The target is a MarR-type helix-turn-helix domain protein from Actinomycetes. Its site is a mostly helical surface where acidic side chains lie beside a small hydrophobic patch.

Target sequence: MTNPTETELDFVDEVAVFFADEGMPLISGRVIGWLLISDPPEQSAADLARVLEVSRSSISSSAKLLTPSGLVESVRKRGQRQEYLRIGADGWSRMLANRYAKTTAFRQIVERGLSVLGESSTGRRDRLENVAELYAFLEVELPAMWDRWGQWQASRRP

The starting design is an 88-residue minibinder: MSLLFRLVKKKLKLFYRLIKYIRKEGDKGLLKRARRKLRKWYRAAKKALEKKGDPDSKEIAEYLKDQYDELNKLIDKVFEEFEEKKKR

Predicted starting complex, target first:
Amino acid sequence: MTNPTETELDFVDEVAVFFADEGMPLISGRVIGWLLISDPPEQSAADLARVLEVSRSSISSSAKLLTPSGLVESVRKRGQRQEYLRIGADGWSRMLANRYAKTTAFRQIVERGLSVLGESSTGRRDRLENVAELYAFLEVELPAMWDRWGQWQASRRP
Amino acid sequence: MSLLFRLVKKKLKLFYRLIKYIRKEGDKGLLKRARRKLRKWYRAAKKALEKKGDPDSKEIAEYLKDQYDELNKLIDKVFEEFEEKKKR
């Protein structure tokens, strides 16, 4: 087991501040930052607690926050009871896709709002219509974008 | 503005942002680590600027010292806030 360098911890802090701007607790962003550069890629709760100088319970709380999005995954190695955390193989793509998946649900809410207002309320409809137009565009473009990403990756792999 | 000045400003900005979020979360342990990192970085940056010794480096060193003092005042204030909450 090796201690992180000061420059590695600076990177971890930079990642943490980036995600804190998004509303994430600092410790969870630090977990992401370390898992992005750790060797081995998977780290136990004990490893993370030692490196980040926090409690195992803080790591457990972070894991509960980070695993539902698919960005971080929990794995157990065969013959071991110890849980390890790592960045999922497609974790960044899955996390981003999940973030945008709710656009469809919100568009459905917008459509119900337009039904509530009815046709006679043209001026009151404008803001909802603008949102509906954007989300309709995104419903077409986001799946196409993810398909293009997948094709781009396949073309770069031997 | 010189590249070195931009790098010093960027690092100082990171410290201010880090302390902002530590203050919001109330994490005294992280605040202690942030002060330790600030002191270590300041000493290294000051030494490097003194080694260069040109007029631009002197200007950067004065700015660095002023900002280091301001950051320490901020950290002291945040520690005081943590102690006041603890007494309630």

All structures and binding outcomes here come from computation, not measurement.

On the binder's first helix, Lys11 and Arg17 form salt bridges with target Asp10 and Asp21, while Leu14, Leu18, Tyr21 and Glu25 cover a strip from target Val17 to Leu26. On the second, Leu30 rests against target Leu26 and Arg30, and basic side chains reach target Glu6, Asp10, Asp13 and Glu53. Each mutant is compared with the parent, the best design so far.

Changing leucine 14 to glutamine, glutamate 25 to alanine and arginine 33 to leucine gives a far poorer predicted binder. The mutant has no reliable docking, so only the parent's contacts offer clues. Glutamine puts a polar group where Leu14 meets target Val17, alanine has no side-chain hydrogen bond to offer the target's Leu26 backbone, and leucine cannot form a salt bridge with target Glu53. Any of these could contribute.

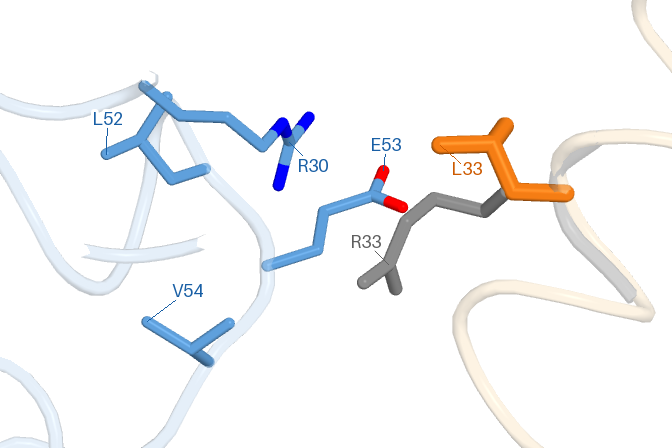
Arginine 33 to leucine, overlaid on the parent's pose, with the old side chain gray, the new one orange and target residues, including Arg30 and Glu53, blue. The close-ups each come from a single predicted structure, whose polar contacts are dashed; a bond that most other predictions lack is treated as absent in the text.

With leucine 18 to valine and lysine 37 to alanine, the design is expected to be a stronger binder. Position 18 trades target Val17 and Leu26 for Asp13, and position 37 gives up its salt bridges to target Asp10 and Asp13. Binder Lys11 gains packing against target Asp10, and Leu14 against both aspartates, while Tyr21 leaves target Leu26. The smaller side chains may let the first helix settle closer to the aspartates. Both substitutions carry forward.

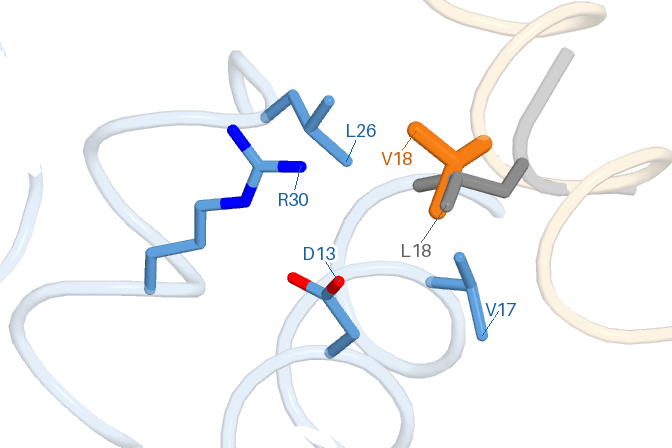
Leucine 18 to valine among target Asp13, Val17, Leu26 and Arg30.

Glycine 29 to glutamate with leucine 30 to methionine makes a much poorer predicted binder, with no dependable pose. In the parent, Gly29 makes no lasting contact, whereas Leu30 now sits against target Ile27. Flexible methionine may fit there less well, though the substitutions are not separated.

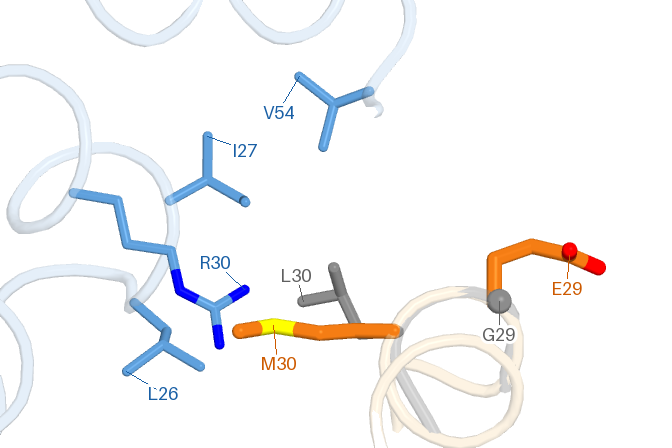
Leucine 30 to methionine and glycine 29 to glutamate, overlaid on the parent's pose near target Leu26, Ile27 and Arg30.

The mutant carrying lysine 11 to phenylalanine, valine 18 to tryptophan and tyrosine 21 to methionine is expected to be a far weaker binder. Its placement is uncertain. The new side chains cannot reproduce Lys11's salt bridge to target Asp10 or Tyr21's hydrogen bond to target Asp21, and tryptophan may be too bulky beside target Asp13.

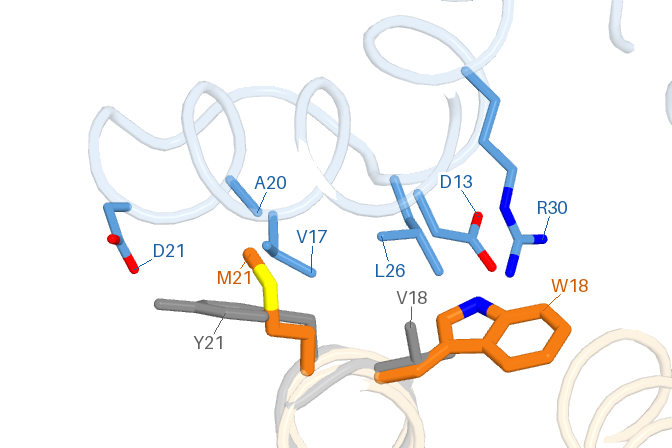
Tyrosine 21 to methionine and valine 18 to tryptophan, superposed on the parent's pose by target Asp13, Val17, Ala20 and Asp21.

Substituting leucine 14 to valine and arginine 17 to glutamine yields a far poorer predicted binder. No convincing complex emerges. The parent's Leu14 spans target Asp10, Asp13, Glu14 and Val17, a reach that valine probably lacks, and neutral glutamine forfeits the charge pairing with target Asp21.

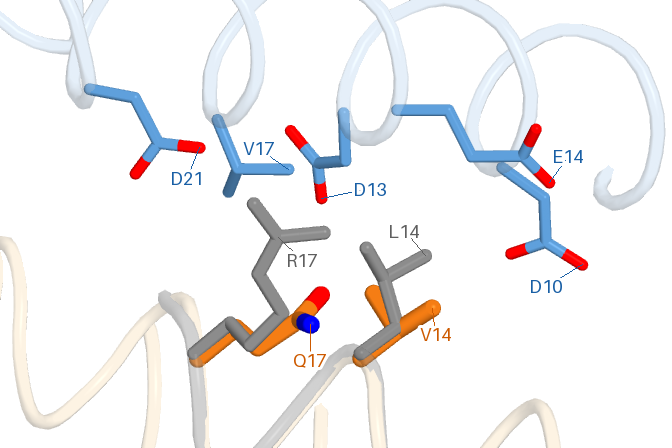
Leucine 14 to valine and arginine 17 to glutamine, set on the parent's pose with target Asp10, Asp13, Glu14, Val17 and Asp21.

Together, arginine 17 to lysine, tyrosine 21 to histidine, glycine 29 to glutamate and lysine 40 to arginine make a better predicted binder. Lys17 stays against target Val17 but lacks the salt bridge to Asp21. The smaller His21 lets go of target Val17 while keeping the packing on Ala20 and Asp21 and the hydrogen bond to the latter. Arg40 loses the bridge to target Glu6, and Glu29 has no steady partner. These contacts do not explain the gain. Glu29 is tolerated here, which casts suspicion on Met30 in the earlier pair. This mutant becomes the parent.

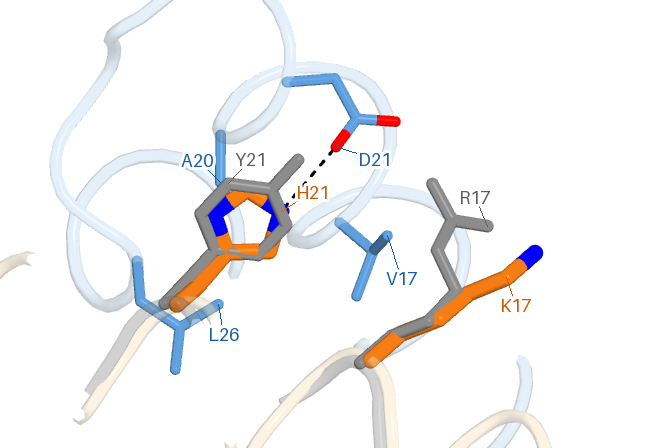
Tyrosine 21 to histidine and arginine 17 to lysine beside target Val17, Ala20 and Asp21.

After lysine 10 to histidine and leucine 14 to isoleucine, the design is expected to be a much weaker binder. Histidine, usually uncharged, makes a hydrogen bond to target Glu14 in place of a salt bridge. Ile14 still meets target Asp13 and Glu14 but no longer Asp10. Charge at position 10, side-chain shape at 14, or both seem to matter.

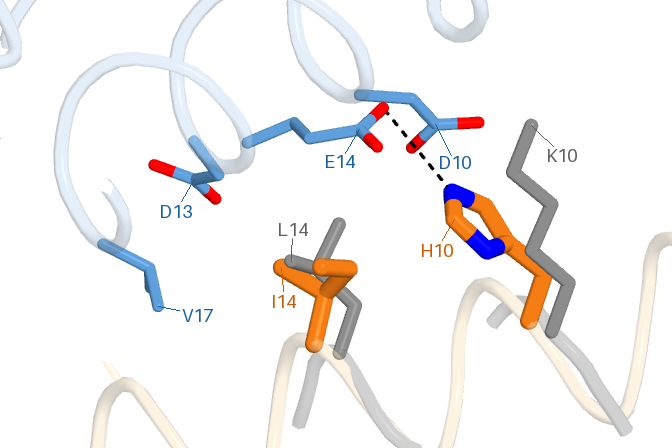
Leucine 14 to isoleucine and lysine 10 to histidine facing target Asp10, Asp13 and Glu14.

Lysine 10 to arginine, lysine 11 to serine, glutamate 25 to isoleucine and tryptophan 41 to lysine produce a far poorer predicted binder that cannot be placed with confidence. Serine cannot replace Lys11's salt bridges to target Glu6 and Asp10, nor isoleucine the hydrogen bond to the target's Leu26 backbone. These look the likelier causes, since position 10 stays positive and Trp41 only grazes target Glu6.

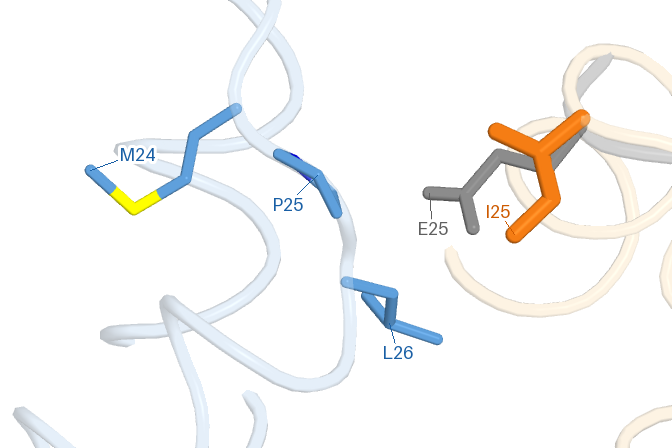
Glutamate 25 to isoleucine, overlaid on the parent's pose at target Met24, Pro25 and Leu26.

A mutant with leucine 14 to asparagine, glutamate 25 to methionine and arginine 33 to lysine is expected to be a much weaker binder. Its docking is unresolved. Lysine could in principle still pair with target Glu53, so the loss more plausibly reflects a short polar residue in Leu14's packing role or the missing carboxylate at position 25.

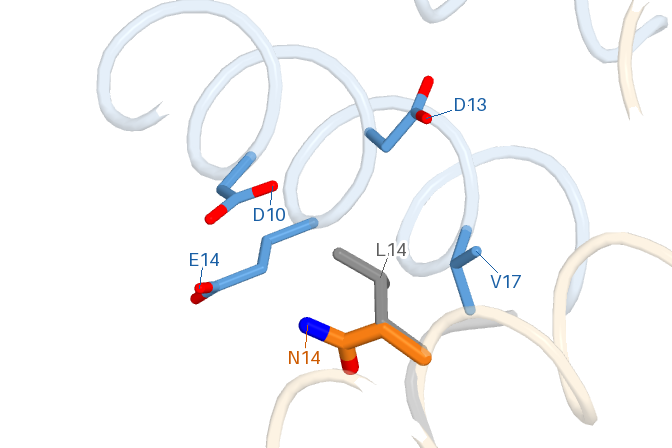
Leucine 14 to asparagine, superposed on the parent's pose by target Asp10, Asp13, Glu14 and Val17.

Combining lysine 17 to proline, arginine 33 to tyrosine and tryptophan 41 to alanine gives a far poorer predicted binder, without a trustworthy pose. Proline probably disrupts the first helix where it crosses target Val17, and tyrosine removes a charge facing target Glu53.

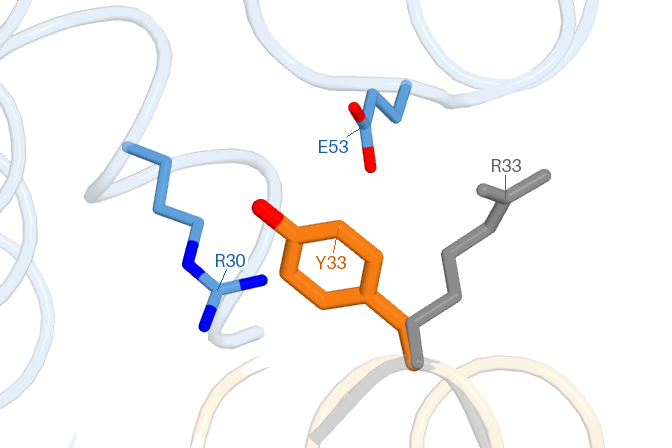
Arginine 33 to tyrosine, set on the parent's pose near target Arg30 and Glu53.

With leucine 14 to lysine and histidine 21 to tyrosine, a far weaker binder is expected, and no pose is well supported. Tyrosine is compatible with earlier parents, so Lys14 is the stronger suspect. Although target Asp10, Asp13 and Glu14 surround this position, it appears to need packing against their carbon atoms more than an opposite charge.

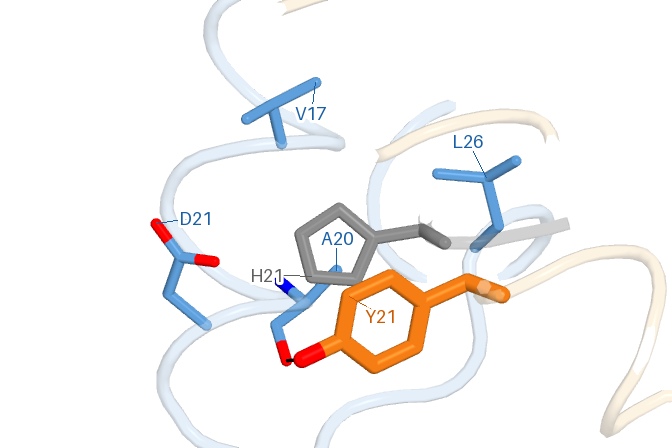
Histidine 21 to tyrosine with target Val17, Ala20, Asp21 and Leu26.

Leucine 30 to isoleucine plus arginine 33 to isoleucine makes a much poorer predicted binder of uncertain orientation. Ile33 cannot keep the salt bridge to target Glu53, and Ile30 may fit target Ile27 less well. Isoleucine also branches next to the backbone, which could make the second helix less stable.

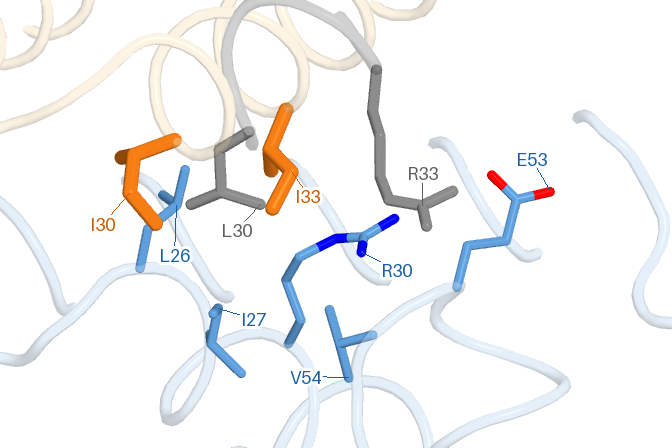
Leucine 30 to isoleucine and arginine 33 to isoleucine near target Leu26, Ile27, Arg30 and Glu53.

The design bearing lysine 11 to tyrosine, leucine 14 to isoleucine, glutamate 25 to aspartate and arginine 33 to glutamine is expected to be a far weaker binder. It finds no reliable position. The charges paired with target Glu6, Asp10 and Glu53 are gone, position 14 changes shape, and aspartate may be too short to reach the target's Leu26 backbone.

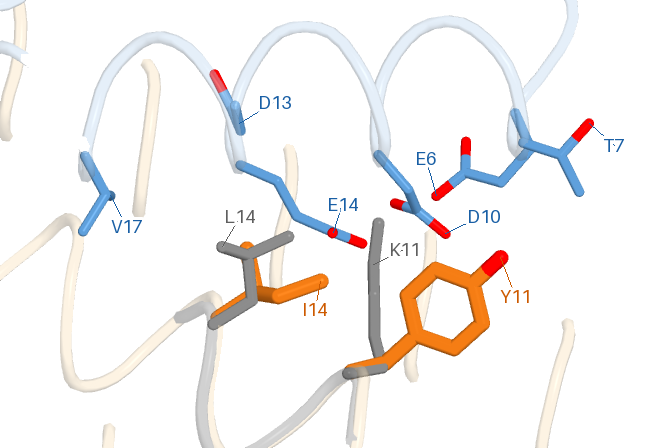
Leucine 14 to isoleucine and lysine 11 to tyrosine, overlaid on the parent's pose along target Glu6, Asp10, Asp13 and Glu14.

Changing lysine 10 to asparagine, leucine 14 to lysine, histidine 21 to tyrosine and arginine 33 to histidine results in a much poorer predicted binder, again with no clear docking. It repeats the unfavorable Lys14 and Tyr21 pair and probably also sacrifices the salt bridges to target Glu14 and Glu53.

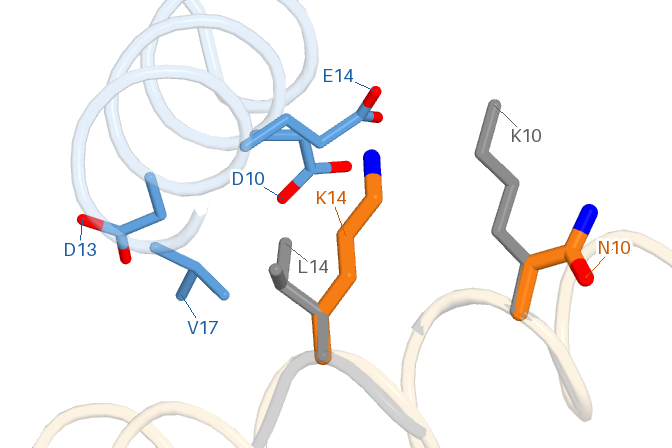
Leucine 14 to lysine and lysine 10 to asparagine, superposed on the parent's pose by target Asp10, Asp13 and Glu14.

Arginine 33 to leucine, alanine 37 to arginine and tryptophan 41 to tyrosine give a better predicted binder. Leu33 still lies against target Glu53, and Arg37 takes over the salt bridge, despite sitting near the like charge of target Arg30. Tyr41 makes no persistent contact. Leu33 also appears in the first mutant, but here Leu14 and Glu25 are intact and Arg37 may compensate for the lost charge. No substitution can be credited alone, and all three are kept.

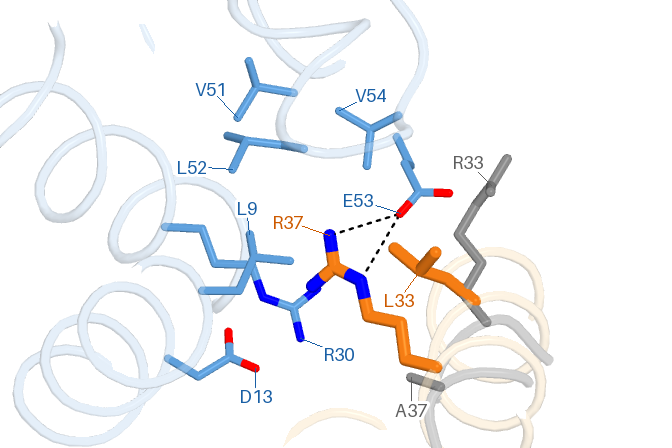
Arginine 33 to leucine and alanine 37 to arginine among target Asp13, Arg30, Leu52 and Glu53.

This mutant is the best design overall, a far better predicted binder than the start, with a confidently modelled interface.

Final sequence: MSLLFRLVKKKLKLFYKVIKHIRKEGDKELLKLARRRLRRYYRAAKKALEKKGDPDSKEIAEYLKDQYDELNKLIDKVFEEFEEKKKR

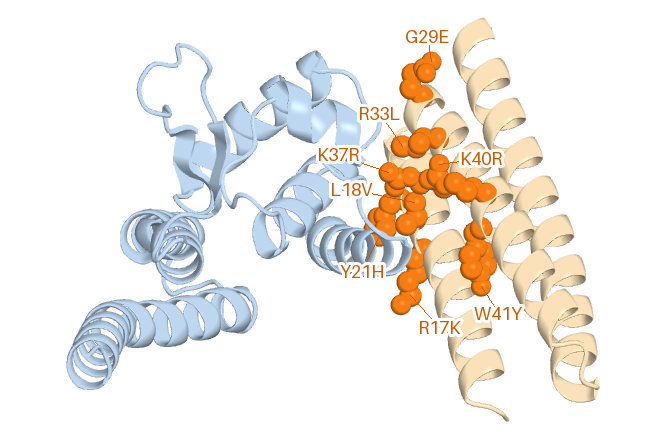
The final complex, with the target pale blue, the binder pale orange and side chains that differ from the start as orange spheres.

The predictions favor a first helix that combines positive charge with closely fitted packing. Binder Lys10 and Lys11 pair with target Glu14 and Asp10, Leu14 lies across target Asp10, Asp13 and Glu14, and Glu25 rests on target Pro25 while hydrogen bonding to the Leu26 backbone. Every mutant altering one of these binder positions is expected to be much weaker, although none changes it alone. Between them, modest side chains suit the surface: Lys17 on target Val17, Val18 on target Asp13, Ile22 on target Leu26, and His21 as a hydrogen-bonding ring at target Asp21.

On the second helix, the predictions favor leucine at position 30 against target Leu26 and Ile27, and a positive charge within reach of target Glu53. That charge can move, since binder Arg37 and Arg40 supply it in the final design while Leu33 packs. They argue against polar, charged or beta-branched replacements for binder Leu14, removing the charges at 10 and 11, and shortening or neutralizing Glu25. On thinner evidence, they also disfavor a bulky aromatic at 18, methionine or isoleucine at 30, and proline within the first helix.